Scientist: The target is a DNA-binding transcriptional regulator of the MarR family.

Target sequence: MSRERQELLSRSALGVFRLNGQFLAVAEELARPAGLTAAWWQVLGAVLGEPLPVSGIAREMGITRQSVQRIADLLVDKGLAEYRPNPAHRRAKLLAPTQEGRAAIARIHPGHAAFADRLAAAYGEAELAEAVQALERLSKLLDALELPPPSAAPPPIPSPPPPPVTEP

Starting minibinder: SVEELLEEALEIMEEKIERFRRRIEEMEENGADEDEIEVEYEIMEYQLEQFFVLLGFLLSLLEEEEEEE

The predicted pose of the binder on its target:
Amino acid sequence: MSRERQELLSRSALGVFRLNGQFLAVAEELARPAGLTAAWWQVLGAVLGEPLPVSGIAREMGITRQSVQRIADLLVDKGLAEYRPNPAHRRAKLLAPTQEGRAAIARIHPGHAAFADRLAAAYGEAELAEAVQALERLSKLLDALELPPPSAAPPPIPSPPPPPVTEP
Amino acid sequence: SVEELLEEALEIMEEKIERFRRRIEEMEENGADEDEIEVEYEIMEYQLEQFFVLLGFLLSLLEEEEEEE
Repeated sequence: MSRERQELLSRSALGVFRLNGQFLAVAEELARPAGLTAAWWQVLGAVLGEPLPVSGIAREMGITRQSVQRIADLLVDKGLAEYRPNPAHRRAKLLAPTQEGRAAIARIHPGHAAFADRLAAAYGEAELAEAVQALERLSKLLDALELPPPSAAPPPIPSPPPPPVTEP
Repeated sequence: SVEELLEEALEIMEEKIERFRRRIEEMEENGADEDEIEVEYEIMEYQLEQFFVLLGFLLSLLEEEEEEE
């Protein structure tokens, strides 16, 4: 009984690990014609709706603040993003897309739509929606359960996959 | 079985490493600078950390299997 539940947990972690790599591979191919990497696309996408500080972007992407800072600086150097003052925090600037950054992401839209169409055609739209709901339910459950008491060091928990960063 | 899960985890990690190697190669051919390449290495390090977390889950499962035998 306990072993069977541990196996289900391990299989879910393995499945997320595999899917993360598969979605990153897709994102890399979709971003390539726009002259972006998947990472650049993810950071730009995170700030399309509103400017965010590097710490907020890192939280959404599930990677270190240092890595996000490097990507943000590269995007600014290439003219795809810009820093703006943060009135709430003198040292924590906001990252925002430039017009060229928005145009770069817009160039990804046709490939993204075509891939979404192919996925839905191959899998079935209803079954794809069920798969999405299963992932969302698992994510919500893990958020609600929280970690065990601190008297023993638990094993590290896998980070959630990055959210899609393209516009709907 | 645990062995099958371990084999799958290793195959997935090998695929990620190969994609990383090809991406670095492509970036160097396109004239990417050191900062751009370093970002890719940091992303790969993050994937390795997640792989080790997965191994931790699988090793716990293996330990329970050995205790039952």

Colleague: All structures and binding outcomes here are computed, and none has been measured.

Scientist: What is the expected effect of L5->I/D35->E on binding?

Colleague: Essentially none is expected, so the starting design stays. In the binder's first helix, L5 rests against target R11 and L14, whereas isoleucine only grazes E7 and L14. On the second helix, the longer E35 reaches target L74 more fully. The binder shifts, and its gains and losses elsewhere seem to cancel.

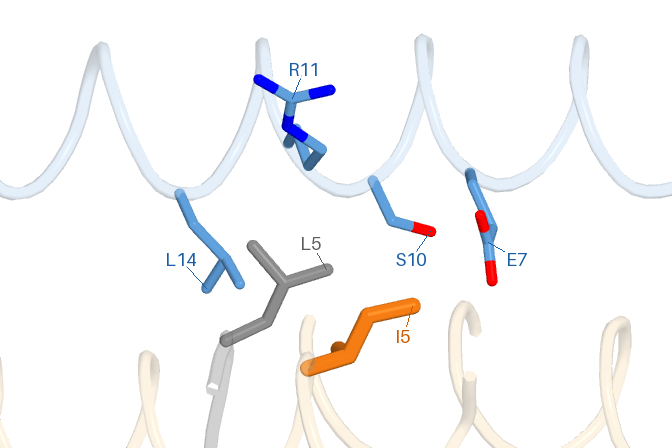
L5->I near target E7, S10, R11 and L14, with the old side chain gray, the new one orange and target residues blue. Dashes in these pictures mark polar contacts in a single prediction; the discussion ignores those that don't recur across predictions.

Scientist: Is E38->R/Q47->R an improvement over the best design so far?

Colleague: No, it's a predicted step backward. Both sit on the second helix, where E38 forms a salt bridge with target R70 and Q47 lightly touches target F17, N20 and L24. Arginine at 38 could repel R70, but the variant has no reliable docked arrangement, and I can't separate the swaps.

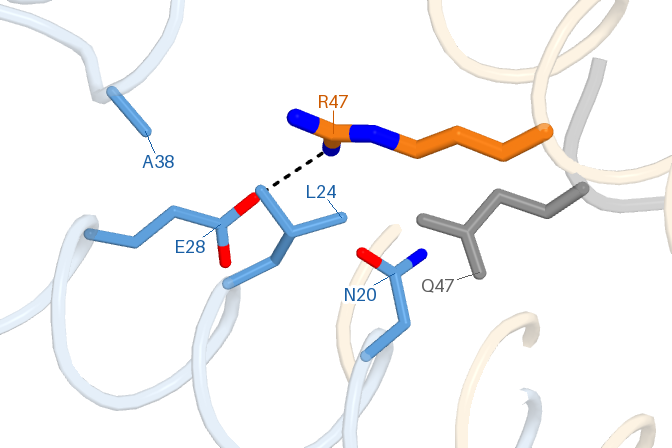
Q47->R with target N20, L24, E28 and A38.

Scientist: How should Q47->K alone rank against the best design so far?

Colleague: Below it in predicted binding, and its placement on the target is uncertain. Both designs with a positive residue at 47 fare worse, which suggests that the partly hydrophobic patch around target F17 and L24 suits neutral glutamine better.

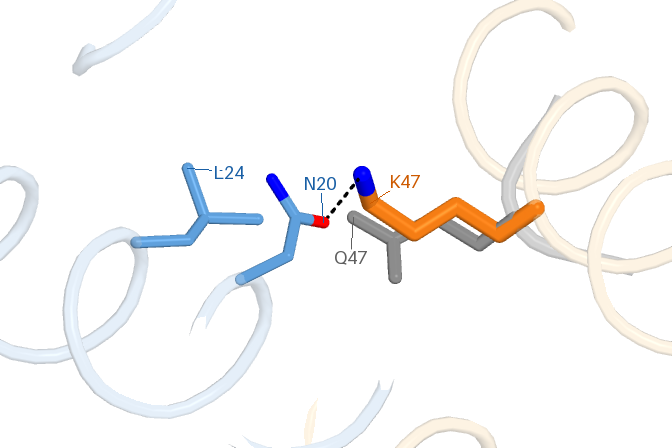
Q47->K beside target N20 and L24.

Scientist: Would the binder hold on more firmly with E40->D/E42->K/L58->V?

Colleague: No, less firmly, the model says. In the second helix, E40 and L58 only brush target T37 and S10, respectively, while E42 hydrogen-bonds to target S67 and pairs with R70. Reversing that charge is my main suspect, though the swaps come together and yield no dependable complex to inspect.

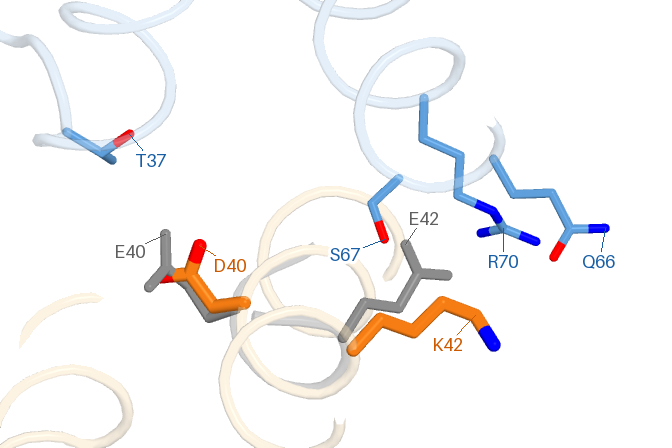
E42->K and E40->D with target T37, Q66, S67 and R70.

Scientist: What should D33->S/E38->Q do to binding?

Colleague: It's expected to enhance binding, and this becomes the best design so far. Position 33, in the loop between the helices, just skims target L74 either way. Q38 gives up the salt bridge to target R70 but still lies against it, and binder D35 now forms a bridge there. Perhaps thinning this crowd of acids helps, although neither swap can take the credit alone.

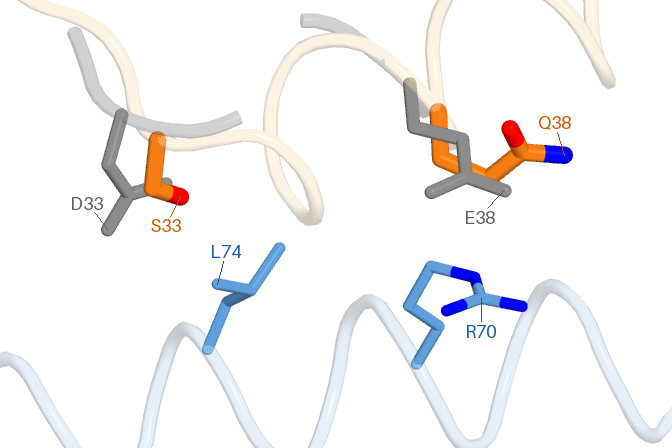
E38->Q and D33->S near target R70 and L74.

Scientist: Does I12->L/L61->E improve on that?

Colleague: No, it's predicted to be on par, so neither swap is kept. Leucine at 12 covers target F17 and R18 as isoleucine does. Toward the end of the second helix, E61 keeps leucine's contact with target Q6 and trades the one with E7 for a hydrogen bond to S10. Elsewhere, binder K16 loses its hydrogen bond to the F17 backbone.

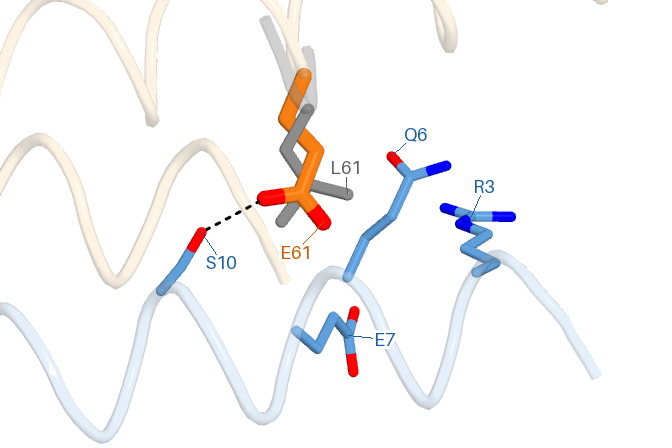
L61->E among target R3, Q6, E7 and S10.

Scientist: Where does R23->E/L54->H rank?

Colleague: Far below the best design so far in the predictions, with no trustworthy binding position. R23, on the first helix, pairs with target E28, so glutamate would bring like charges together. L54, on the second, nestles against target A13, L14 and F17, a greasy surface that probably suits polar histidine poorly. Either swap could be responsible.

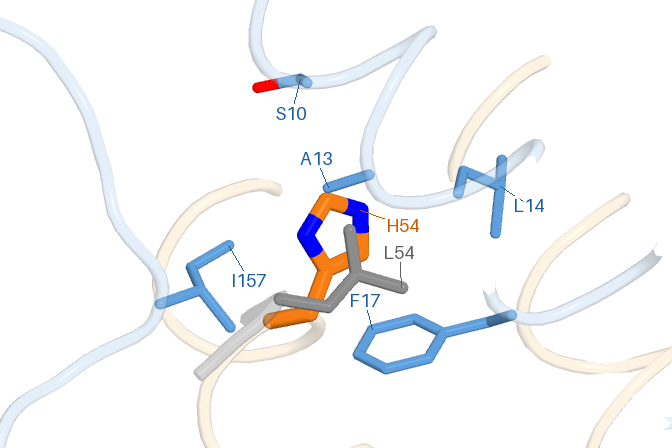
L54->H with target S10, A13, L14, F17 and I157.

Scientist: Would I12->A/Q38->E/F51->L give a firmer hold?

Colleague: No, a looser one is predicted. Binder I12 and F51 meet target F17 from different helices, and shrinking both could leave its ring poorly covered. Q38->E also restores the acid beside target R70. The model can't place this variant with confidence, so those explanations are tentative.

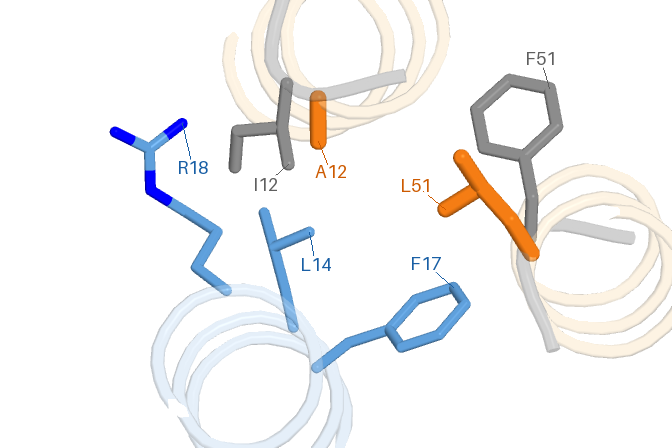
I12->A and F51->L around target L14, F17 and R18.

Scientist: What effect do you expect from L5->M?

Colleague: No real change in predicted binding, and it isn't adopted. Methionine is flexible and hydrophobic, and it lies against target R11 and L14 just as leucine does. The binder moves, and its Y46 loses a hydrogen bond to the backbone of target G62, at no evident cost.

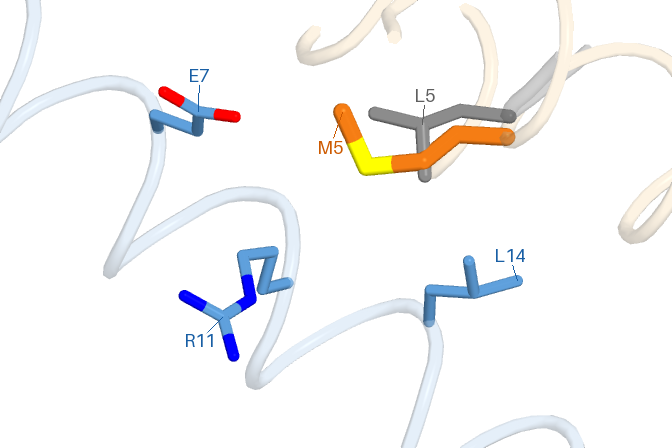
L5->M next to target E7, R11 and L14.

Scientist: Is L5->M/I12->L/E49->K an improvement?

Colleague: No, it's computed to be on par, so the best design so far stands. M5 keeps target R11 and L14, and L12 keeps F17 and R18. Position 49, on the second helix, has no lasting target contact with either charge, which may be why the reversal is tolerated. Binder R19 comes away from target A25.

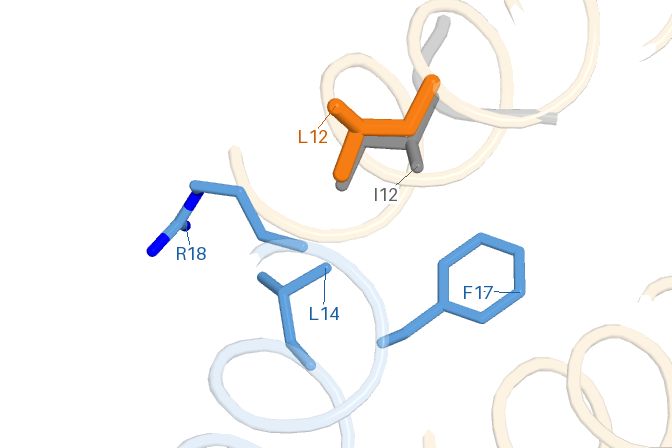
I12->L against target L14, F17 and R18.

Scientist: And how does E26->M/E49->K rank?

Colleague: Below the best design so far, as modelled. E26, late in the first helix, forms a salt bridge with target R32, while methionine finds no stable partner. Binder Q47 also loses a hydrogen bond to target N20. Since K49 again stays off the target and is tolerated in the previous design, the missing salt bridge is the likelier cause.

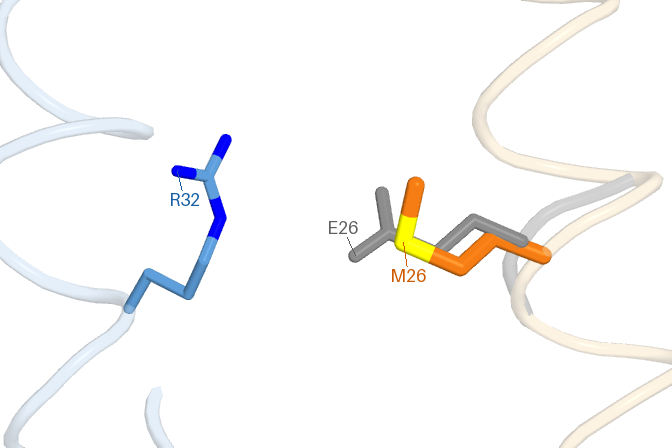
E26->M near target R32.

Scientist: Would the binder grip more firmly with R23->M/Y46->Q?

Colleague: Yes, more firmly by prediction, and both swaps carry forward. M23 gives up arginine's salt bridge and only grazes target E28. In the middle of the second helix, Y46 lies against the target loop at G62 and I63, hydrogen-bonding to the G62 backbone. The slimmer Q46 stays on I63 and hydrogen-bonds instead to S67 and the T64 backbone.

Elsewhere, binder K16 gains a hydrogen bond to target N20, and binder M27 and V39 settle against T37 and L74, though the bridge from D35 to target R70 goes. Glutamine's fit is an appealing explanation, but it isn't isolated.

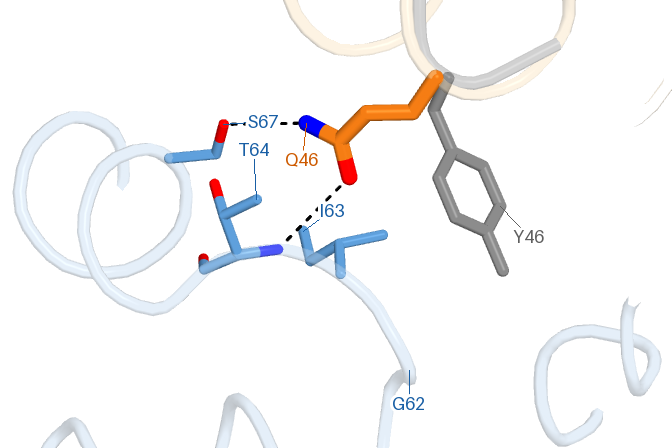
Y46->Q with target G62, I63, T64 and S67.

Scientist: What is the expected effect of L5->M/I12->L/F57->I?

Colleague: It's expected to enhance binding, giving a new best design so far. M5 and L12 preserve the contacts at their positions. On the second helix, F57 touches target A13 and the tail residues P154 and P155, while the smaller isoleucine sits against S10. The first two swaps make no difference in earlier designs, which hints at I57, but the surrounding sequence has changed and they may contribute now.

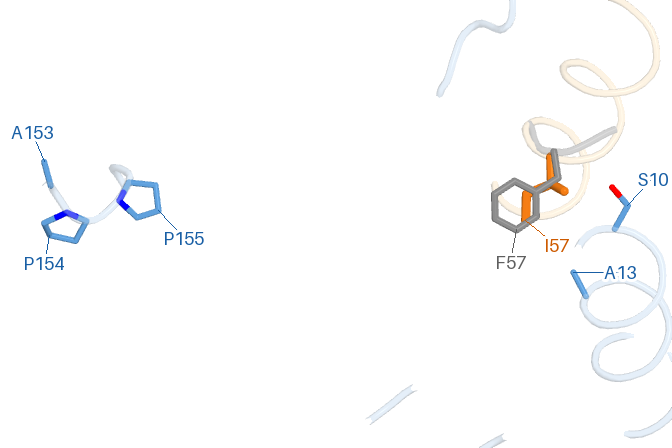
F57->I with target S10, A13, A153, P154 and P155.

Scientist: Is F51->L by itself an improvement?

Colleague: No, it's a large predicted step backward. Leucine still touches target F17, but binder L54 loses its contact with that ring, and binder K16 and Q47 lose their hydrogen bonds to target N20. I infer that phenylalanine's broad, flat ring helps seat the neighbouring residues.

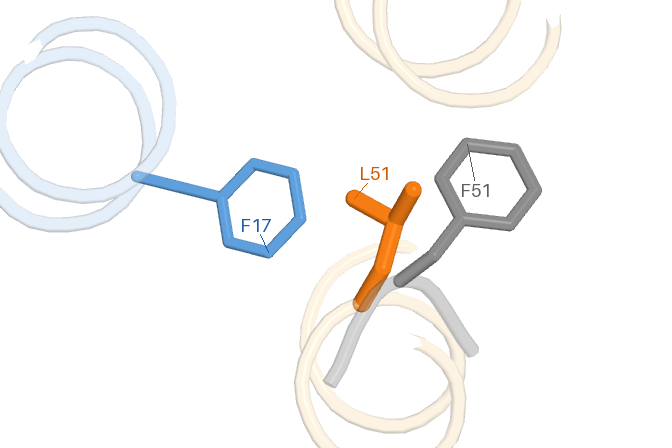
F51->L beside target F17.

Scientist: How does F51->M compare with the best design so far?

Colleague: It ranks below it in predicted binding. Methionine also reaches target F17, but the binder shifts, its L12 and K16 leave F17, and K16 loses the hydrogen bond to N20. Both nonaromatic replacements fall short, so a hydrophobic contact alone appears insufficient here.

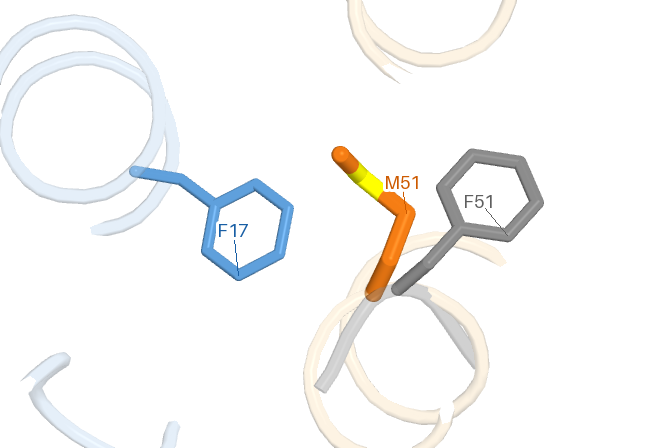
F51->M beside target F17.

Scientist: Would L61->H hold the target more firmly?

Colleague: Yes, a firmer hold is predicted, and it becomes the best design so far. Histidine keeps leucine's contacts with target Q6 and E7 and adds a hydrogen bond to S10. Binder E64 also settles against Q6, while I57 leaves S10. The earlier glutamate at 61 bonds to S10 too, but loses E7, in a design that shows no gain. Histidine may suit this polar patch because it offers both the packing and the bond.

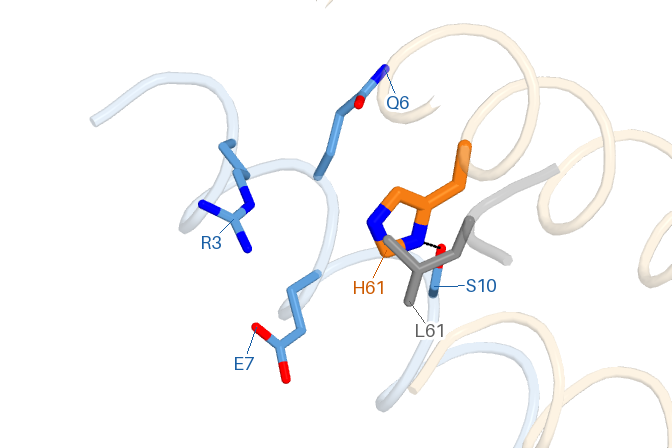
L61->H among target R3, Q6, E7 and S10.

Scientist: What should K16->R/Q50->M/L54->K do to binding?

Colleague: It's expected to diminish binding sharply, so it is set aside. On the first helix, R16 keeps lysine's contacts with target F17 and N20 and adds a hydrogen bond to the F17 backbone. M50 loses glutamine's faint contacts with target F17, N20 and G62, and K54 no longer holds A13, L14 or F17. The binder shifts, pulling its H61 off Q6 and E7. A charge facing that hydrophobic patch is the likeliest problem, in keeping with the H54 design, though neither design changes 54 alone.

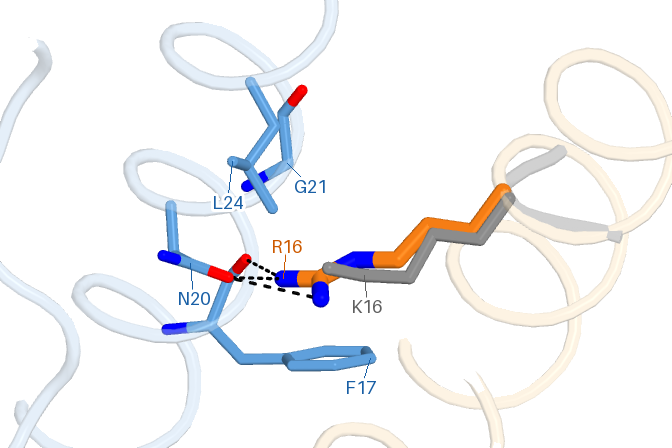
K16->R with target F17, N20, G21 and L24.

Scientist: Which design is best overall?

Colleague: The one carrying L5->M/I12->L/R23->M/D33->S/E38->Q/Y46->Q/F57->I/L61->H. It is predicted to bind far better than the start, and its interface is modelled with confidence.

Final sequence: SVEEMLEEALELMEEKIERFRRMIEEMEENGASEDEIQVEYEIMEQQLEQFFVLLGILLSHLEEEEEEE

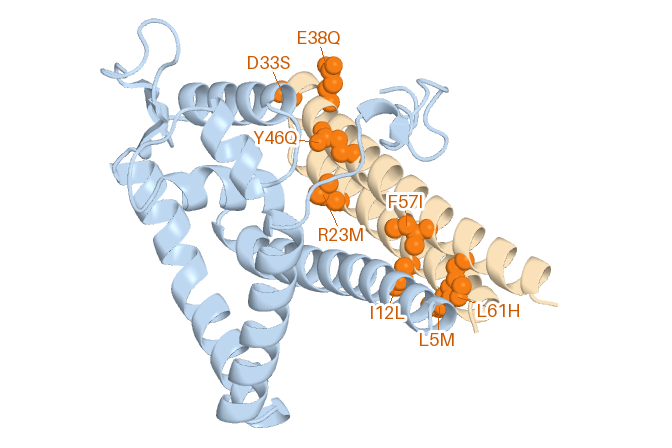
The whole final complex, with the target pale blue, the binder pale orange and side chains that differ from the start as orange spheres.

Scientist: So what does this target want from a binder?

Colleague: The predictions favor hydrophobic cover for target A13, L14 and F17, provided by phenylalanine at binder position 51, leucine at 54, leucine or isoleucine at 12, and methionine or leucine at 5. Isoleucine at 57 is part of the favored combination.

Around that core, they favor polar side chains that hydrogen-bond: binder K16 and Q47 to target N20, Q46 to T64 and S67, and H61 to S10. Binder acids at 26, 36 and 42 meet target R32, K78 and R70, although the salt bridges from 23 and 38 appear dispensable.

The predictions argue against leucine or methionine at 51 and a positive charge at 47. Less certainly, since these swaps come with others, they discourage a polar or charged residue at 54, removing the acid at 26, and positive residues facing target R70.